Fitting a minibinder to the loops of a C-type lectin domain

How does a small helical protein hold a surface where oily and charged groups sit side by side? This site, on a C-type lectin domain-containing protein from Ovalentaria, is mostly loops, mixing aromatic rings and a methionine with acidic side chains. A binder has to cover the greasy parts without burying charges that lack a partner.

The target sequence is SHNHKYECDVGWQSFQAGCYKLLSEKSDWNVAQKACQKMDANLVSIHTLPEMEFIIRNIKKDLDQVWIGLHDREMQMDFQWTDHTPVIFTFWHPYEPNNFRNTQEDCVSMWGPDARWDDVPCNTSLPFICKKLGTKSDGKPQNQECKQVLNVFFHCICC

The starting binder, 85 residues long, is GLSEEEYQELMRVFVQIAKRALKAYNYEQEEEGRFVPYSRAVFRRVLRVDELFERYKPLLQEQFPNVSAEELKELFRRFLERLLS

Modelled complex:
């Protein structure tokens, strides 16, 4: 029988069409993004509450702080995902320190008991989560379905 | 007025103020069961010059004691106008 399930490489965990992997070795944000890219992935993007809950329970687990793919390095306050998907869902930590920091904080991590997001200096050394699209179980590349969607809706994120 | 270094430090502080305001708003909406899109319309609703300046005025005056409150507020207003343009 055929189905629309998505499969992931060995060592990656599946949620919907995405595949997720924790890299426990700490690195700065830019090195982490490049490490994900070597695996045909990006630092994780997060678009819905169910996706975030999956990540917390299954990927981040008990780690205190991890990098995600959100940043405003190119223009302050203009946050972008490294995989170029739209930024709609956010889960910011409301924490307000007692004073102002004398550093630029352009890269986003999730931290604390609720795994809420905070921007921190990009040279902070943290573990990180990579995300990439899975392959359909019938062996067809996701690009074929993406091309069909593109024909109807102008652009497809998987291209 | 301000040296180039002092001006750049002030701009970094203003960015922190704007980020704190947006993060707090996001958290408050989620407590009420709402997720608000990350958009310029939300930025304009949240980043209100008068309210934010009064909230952070004591910290700004402490860190930049040689700049009048009136000048600090005008610089903050211009910063937000540029940010939201």
């Amino acid at each position: 029988s055929h189905n629309h399930k998505y499969e992931c490489d060995v060592g990656w965990q599946s949620f919907q069409a995405g595949c997720y992997k924790l890299l426990s070795e700490k690195s700065d944000w830019n090195v982490a993004q490049k490490a994900c890219q070597k695996m045909d992935a990006n630092l994780v993007s997060i678009h819905t509450l169910p996706e975030m809950e999956f990540i917390i329970r299954n990927i981040k687990k008990d780690l205190d702080q991890v990098w995600i793919g959100l940043h405003d390095r190119e223009m302050q306050m203009d946050f972008q995902w490294t995989d170029h998907t739209p930024v709609i869902f956010t889960f910011w930590h409301p924490y307000e320190p007692n004073n102002f920091r004398n550093t630029q904080e352009d890269c986003v991590s999730m931290w604390g008991p609720d795994a809420r997001w905070d921007d921190v200096p990009c040279n902070t050394s943290l573990p990180f989560i990579c995300k990439k699209l899975g392959t359909k179980s019938d062996g067809k590349p996701q690009n074929q379905e993406c091309k069909q969607v593109l024909n109807v809706f102008f652009h497809c994120i998987c291209c | 007025g301000l040296s180039e270094e002092e001006y750049q430090e002030l701009m970094r502080v203003f960015v922190q103020i704007a980020k704190r305001a947006l993060k707090a708003y996001n958290y408050e909406q989620e407590e009420e069961g709402r997720f608000v899109p990350y958009s310029r319309a939300v930025f304009r609703r949240v980043l209100r010059v008068d309210e934010l300046f009064e909230r952070y005025k004591p910290l700004l005056q402490e860190q930049f004691p040689n700049v009048s409150a009136e000048e600090l507020k005008e610089l903050f207003r211009r910063f937000l106008e540029r940010l939201l343009s």

All structures and changes in binding here come from computation, not experiment. Each candidate is made from the best design so far, the incumbent, and compared with it. Mutations are always in the binder.

What does isoleucine in place of Val36 do? Predicted affinity holds steady, and the incumbent stays. This loop valine only grazes the target's Ile88, and isoleucine finds no lasting partner. Elsewhere, binder Arg55 loses its salt bridge to target Glu96 at no evident cost.

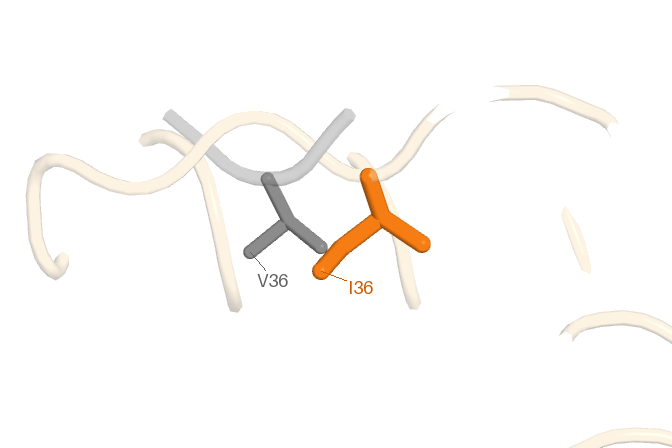
Isoleucine in place of Val36, with the old side chain gray and the new one orange; target residues, blue in close-ups, are too distant to be drawn here. In every panel, a dashed line is a polar contact in that particular model; some don't hold up in repeat predictions, and the text doesn't count them.

What about asparagine in place of Leu22, leucine in place of Lys23 and lysine in place of Arg55? Predicted affinity falls sharply, and the candidate is dropped. In the incumbent, Leu22 rests against target Met77, Lys23 lies on Trp92 while pairing with Asp118 and Asp119, and Arg55 pairs with Glu96. The candidate has no reliable modelled position on the target, and the blame cannot be assigned to any one mutation.

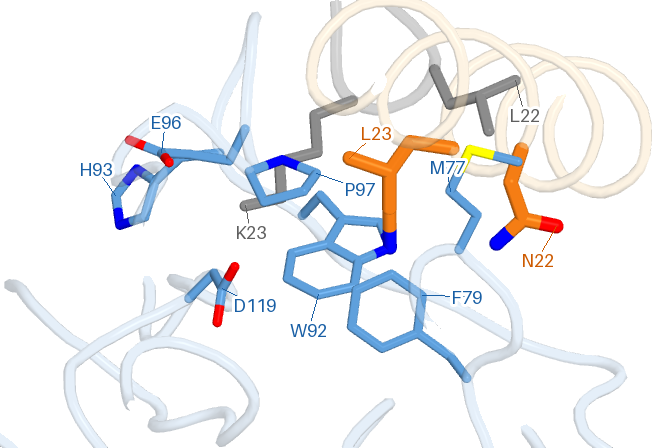
Leucine in place of Lys23 and asparagine in place of Leu22, with target residues including Met77, Trp92 and Asp119.

How does leucine fare in place of Tyr27? Predicted affinity decreases greatly, so tyrosine stays. Its ring, on the first helix, lies against target Pro94 and Arg116, whereas the leucine variant cannot be placed with confidence. A shorter, purely hydrocarbon side chain may be a poor substitute beside that arginine.

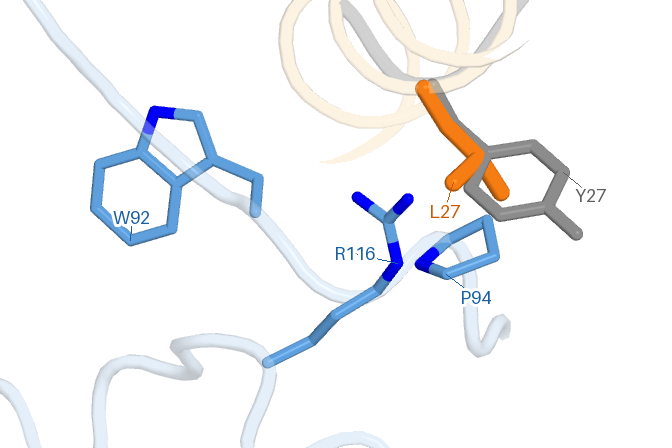
Leucine in place of Tyr27, laid onto the earlier design's pose, with target Trp92, Pro94 and Arg116.

What happens with phenylalanine in place of Lys23? Predicted affinity rises, making this the incumbent. The lysine's salt bridges to target Asp118 and Asp119 disappear, but the ring keeps contact with Trp92, lies against Asp119 and reaches Phe79. Covering these aromatic residues is apparently worth more than the charge pairs. The binder's Phe35 and Tyr38 also pick up target Ile88, while its Arg20 loses hydrogen bonds to the target backbone.

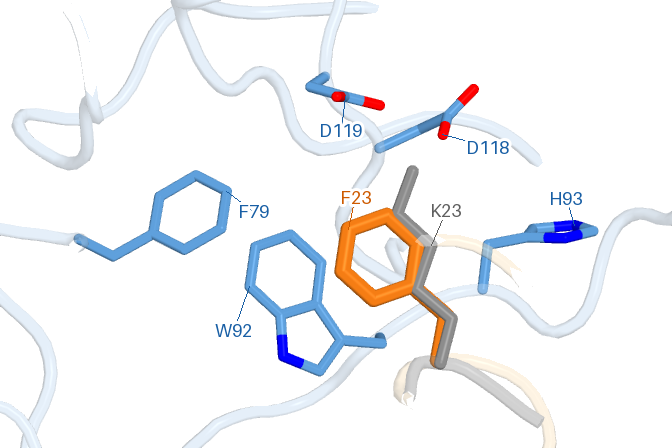
Phenylalanine in place of Lys23, with target residues including Phe79, Trp92 and Asp119.

And tryptophan in place of Asn26, a helical turn further along? There is an increase in predicted affinity, and the mutation is carried forward. Asparagine touches target Trp92 and hydrogen-bonds to its backbone and to Thr90. Tryptophan gives up those bonds but keeps the Trp92 contact, probably burying more surface with its broad ring. Binder Pro37 also gains contact with target Ile88.

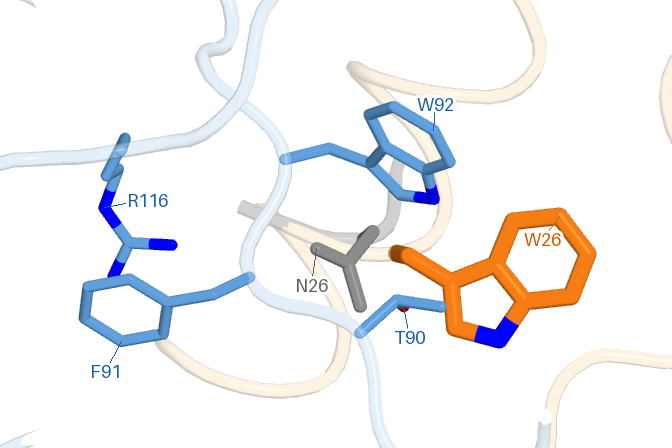
Tryptophan in place of Asn26, with target Thr90, Phe91, Trp92 and Arg116.

Does methionine in place of Leu22 make a difference? Predicted affinity is essentially unchanged, and leucine remains. Both side chains nestle against target Met77, so they seem to do the same hydrophobic job.

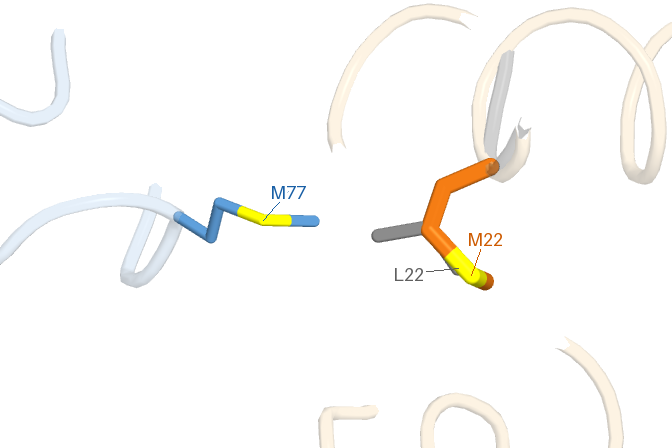
Methionine in place of Leu22, beside target Met77.

What comes of glutamine in place of Glu32? Predicted affinity stays level, as the incumbent holds its place. Neither residue at this first-helix position keeps in touch with the target, so removing the charge has little to act on.

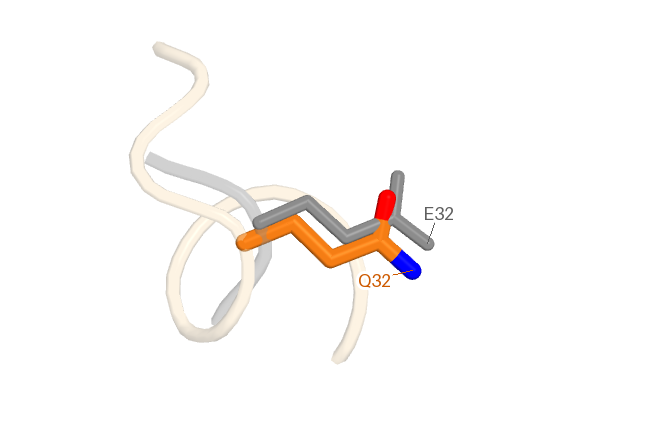
Glutamine in place of Glu32, with no target residue near enough to be drawn.

What if that mutation is combined with serine in place of Arg20 and tyrosine in place of Phe35? The result is little change in predicted affinity, and none of the three is adopted. Arg20, which in the incumbent touches target Pro97 and pairs with Asp118 and Asp119, gives way to a serine that sits against Tyr95 and hydrogen-bonds to its backbone. In the binder's loop, Phe35 contacts target Ile88 and Phe89, while tyrosine merely brushes Leu49. Gln32 again has no steady partner. Gains and losses may be cancelling.

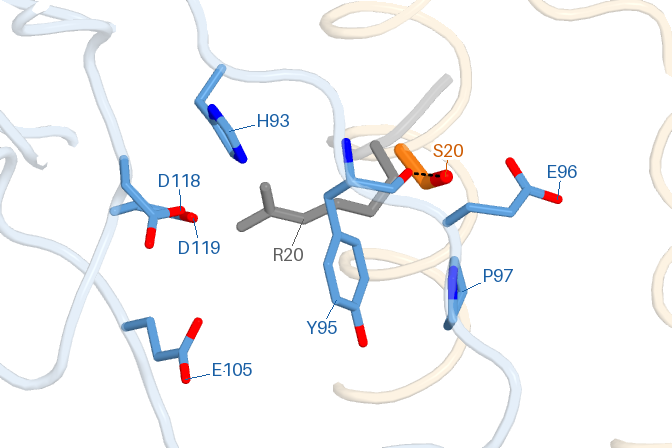
Serine in place of Arg20, with target residues including Tyr95, Pro97, Asp118 and Asp119.

How about serine in place of Arg20, tyrosine in place of Phe43 and arginine in place of Gln63? Predicted affinity increases, and all three pass into the new incumbent. Serine again trades salt bridges for the backbone of target Tyr95. On the second helix, Tyr43 keeps phenylalanine's contact with target Met77 and adds a hydrogen bond to its backbone, a use for the new hydroxyl. On the third, Arg63 touches target Phe100 and bonds to its backbone, as glutamine does. Binder Tyr38 and Arg40 also gain hydrogen bonds to the target backbone. Such bonds could explain the gain, but no single mutation can claim it.

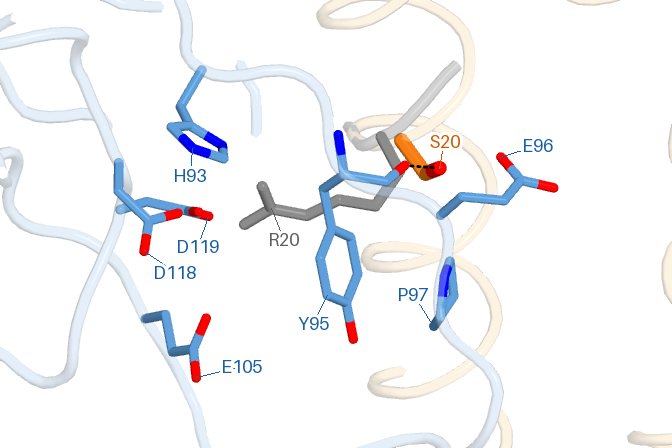
Serine in place of Arg20, with target residues including Tyr95, Glu96 and Pro97.

What is the effect of phenylalanine in place of Lys19, aspartate in place of Glu31 and glutamine in place of Tyr43? Predicted affinity falls steeply, and the incumbent stands. No convincing complex emerges. Lys19 ordinarily pairs with target Asp72 and Asp119 and hydrogen-bonds to Gln76 and the Glu105 backbone, none of which a phenyl ring can do. That is a plausible cause, but the ring of Tyr43 against target Met77 goes too, as does Glu31, which only skims Arg116.

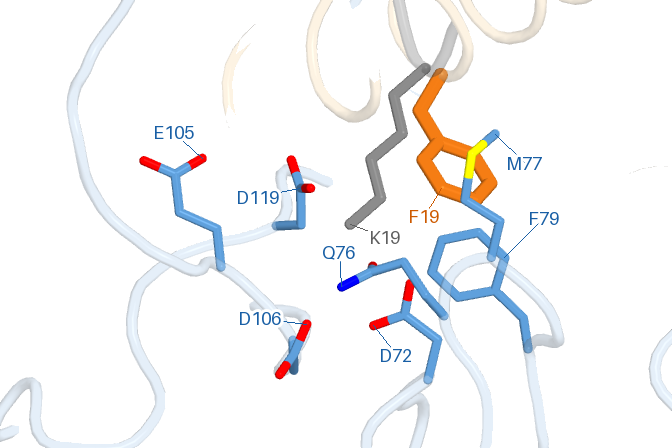
Phenylalanine in place of Lys19, laid onto the earlier design's pose, with target residues including Asp72, Gln76, Glu105 and Asp119.

What does leucine do in place of Phe23? It brings a large decrease in predicted affinity and is discarded. The phenyl ring spans target Phe79, Trp92 and Asp119, while with leucine the binder's placement becomes uncertain. Being hydrophobic seems insufficient here: leucine offers neither the flat face of phenylalanine nor the charge of the original lysine.

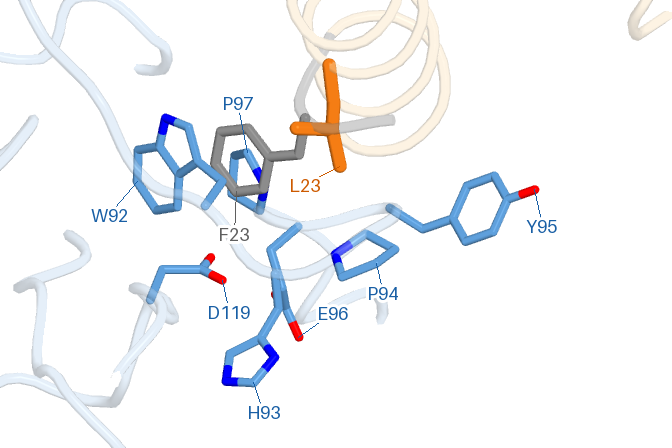
Leucine in place of Phe23, with target residues including Trp92, Pro94 and Asp119.

Does glutamine in place of Glu9 matter? Predicted affinity hardly moves, and glutamate stays. Early in the first helix, either residue touches target Asn102, suggesting that the charge is unimportant. Binder Arg63 loses its bond to the target's Phe100 backbone without apparent penalty.

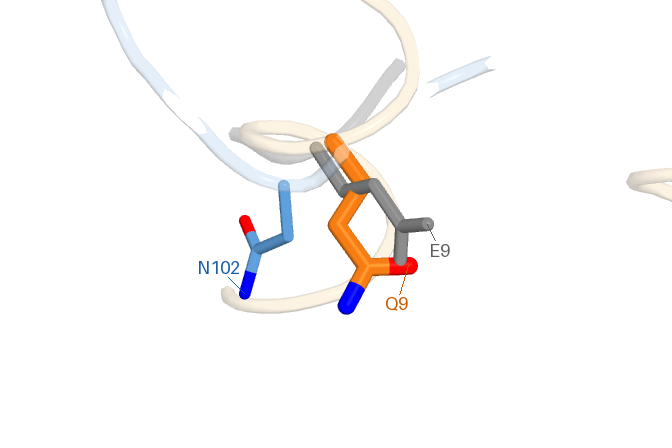
Glutamine in place of Glu9, beside target Asn102.

What of lysine in place of Arg55, on its own? Predicted affinity is much the same, leaving the incumbent in place. Either positive side chain reaches from the third helix to pair with target Glu96. This suggests that the earlier triple mutant suffered from its changes at position 22 or 23.

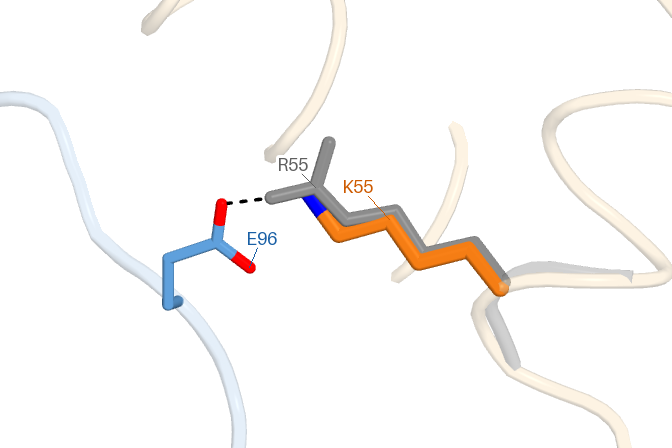
Lysine in place of Arg55, beside target Glu96.

How does phenylalanine do in place of Tyr27? Predicted affinity falls a long way, and tyrosine is kept. The ring still meets target Pro94 and Arg116, though binder Glu9, Arg12 and Phe35 lose contacts elsewhere. Leucine and phenylalanine both lack the hydroxyl, which points to a role for it, but no hydrogen bond from it is seen, and the contacts do not explain so large a loss.

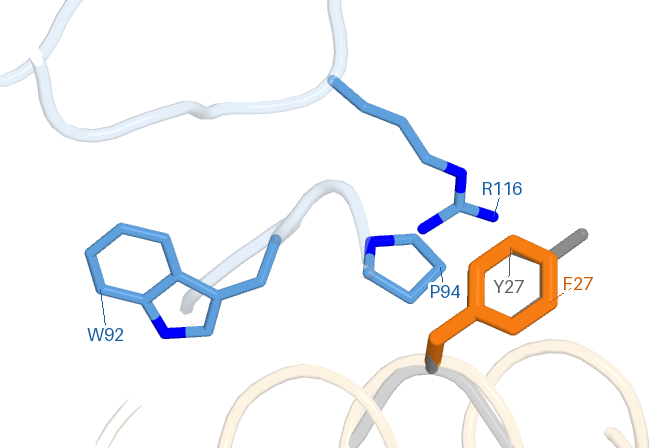
Phenylalanine in place of Tyr27, with target Trp92, Pro94 and Arg116.

And lysine in place of Arg12? Predicted affinity neither rises nor falls appreciably, so arginine remains. Lysine preserves the first helix's hydrogen bond to target Asn102 but lets go of Thr103 and Gln104, contacts that appear dispensable.

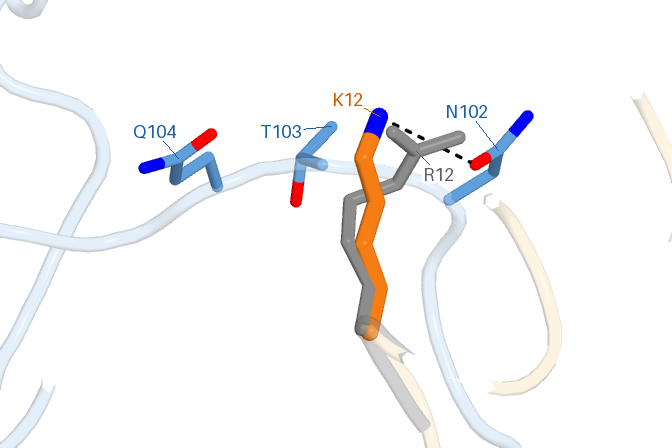
Lysine in place of Arg12, with target Asn102, Thr103 and Gln104.

The best design overall carries Ser20, Phe23, Trp26, Tyr43 and Arg63. Its predicted affinity is far above that of the start, and its interface is modelled with confidence.

Its sequence is GLSEEEYQELMRVFVQIAKSALFAYWYEQEEEGRFVPYSRAVYRRVLRVDELFERYKPLLQERFPNVSAEELKELFRRFLERLLS

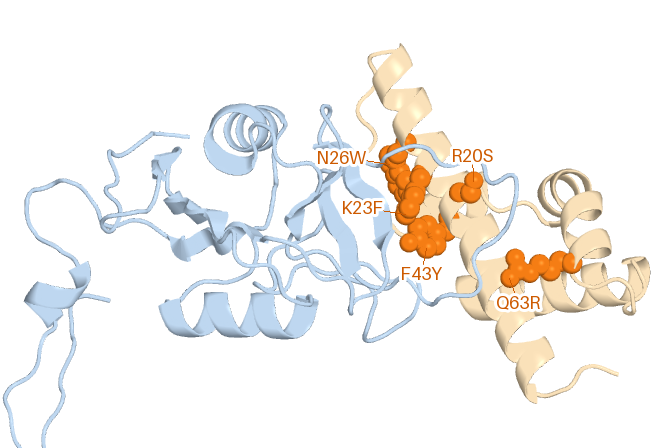
The final complex, with the target pale blue, the binder pale orange and the side chains that differ from the start as orange spheres.

For this target, the predictions favor a first helix with phenylalanine at 23 and tryptophan at 26 against the target's Trp92, and tyrosine at 27 against Pro94 and Arg116. They favor keeping Lys19 between target Asp72 and Asp119, although it was never changed alone. Ser20, Tyr43 and Arg63, which bond to the target backbone, are favored as a set. Around these, hydrophobic binder residues cover target Met77 and Phe100, and the loop's Tyr38 lies against Phe79 and Ile88.

The predictions leave room for leucine or methionine at binder position 22, arginine or lysine at 12 and 55, and conservative changes at 9, 32 and 36. They argue against leucine at 23 or 27, against removing the hydroxyl of Tyr27, and against giving up Lys19 and Tyr43 together.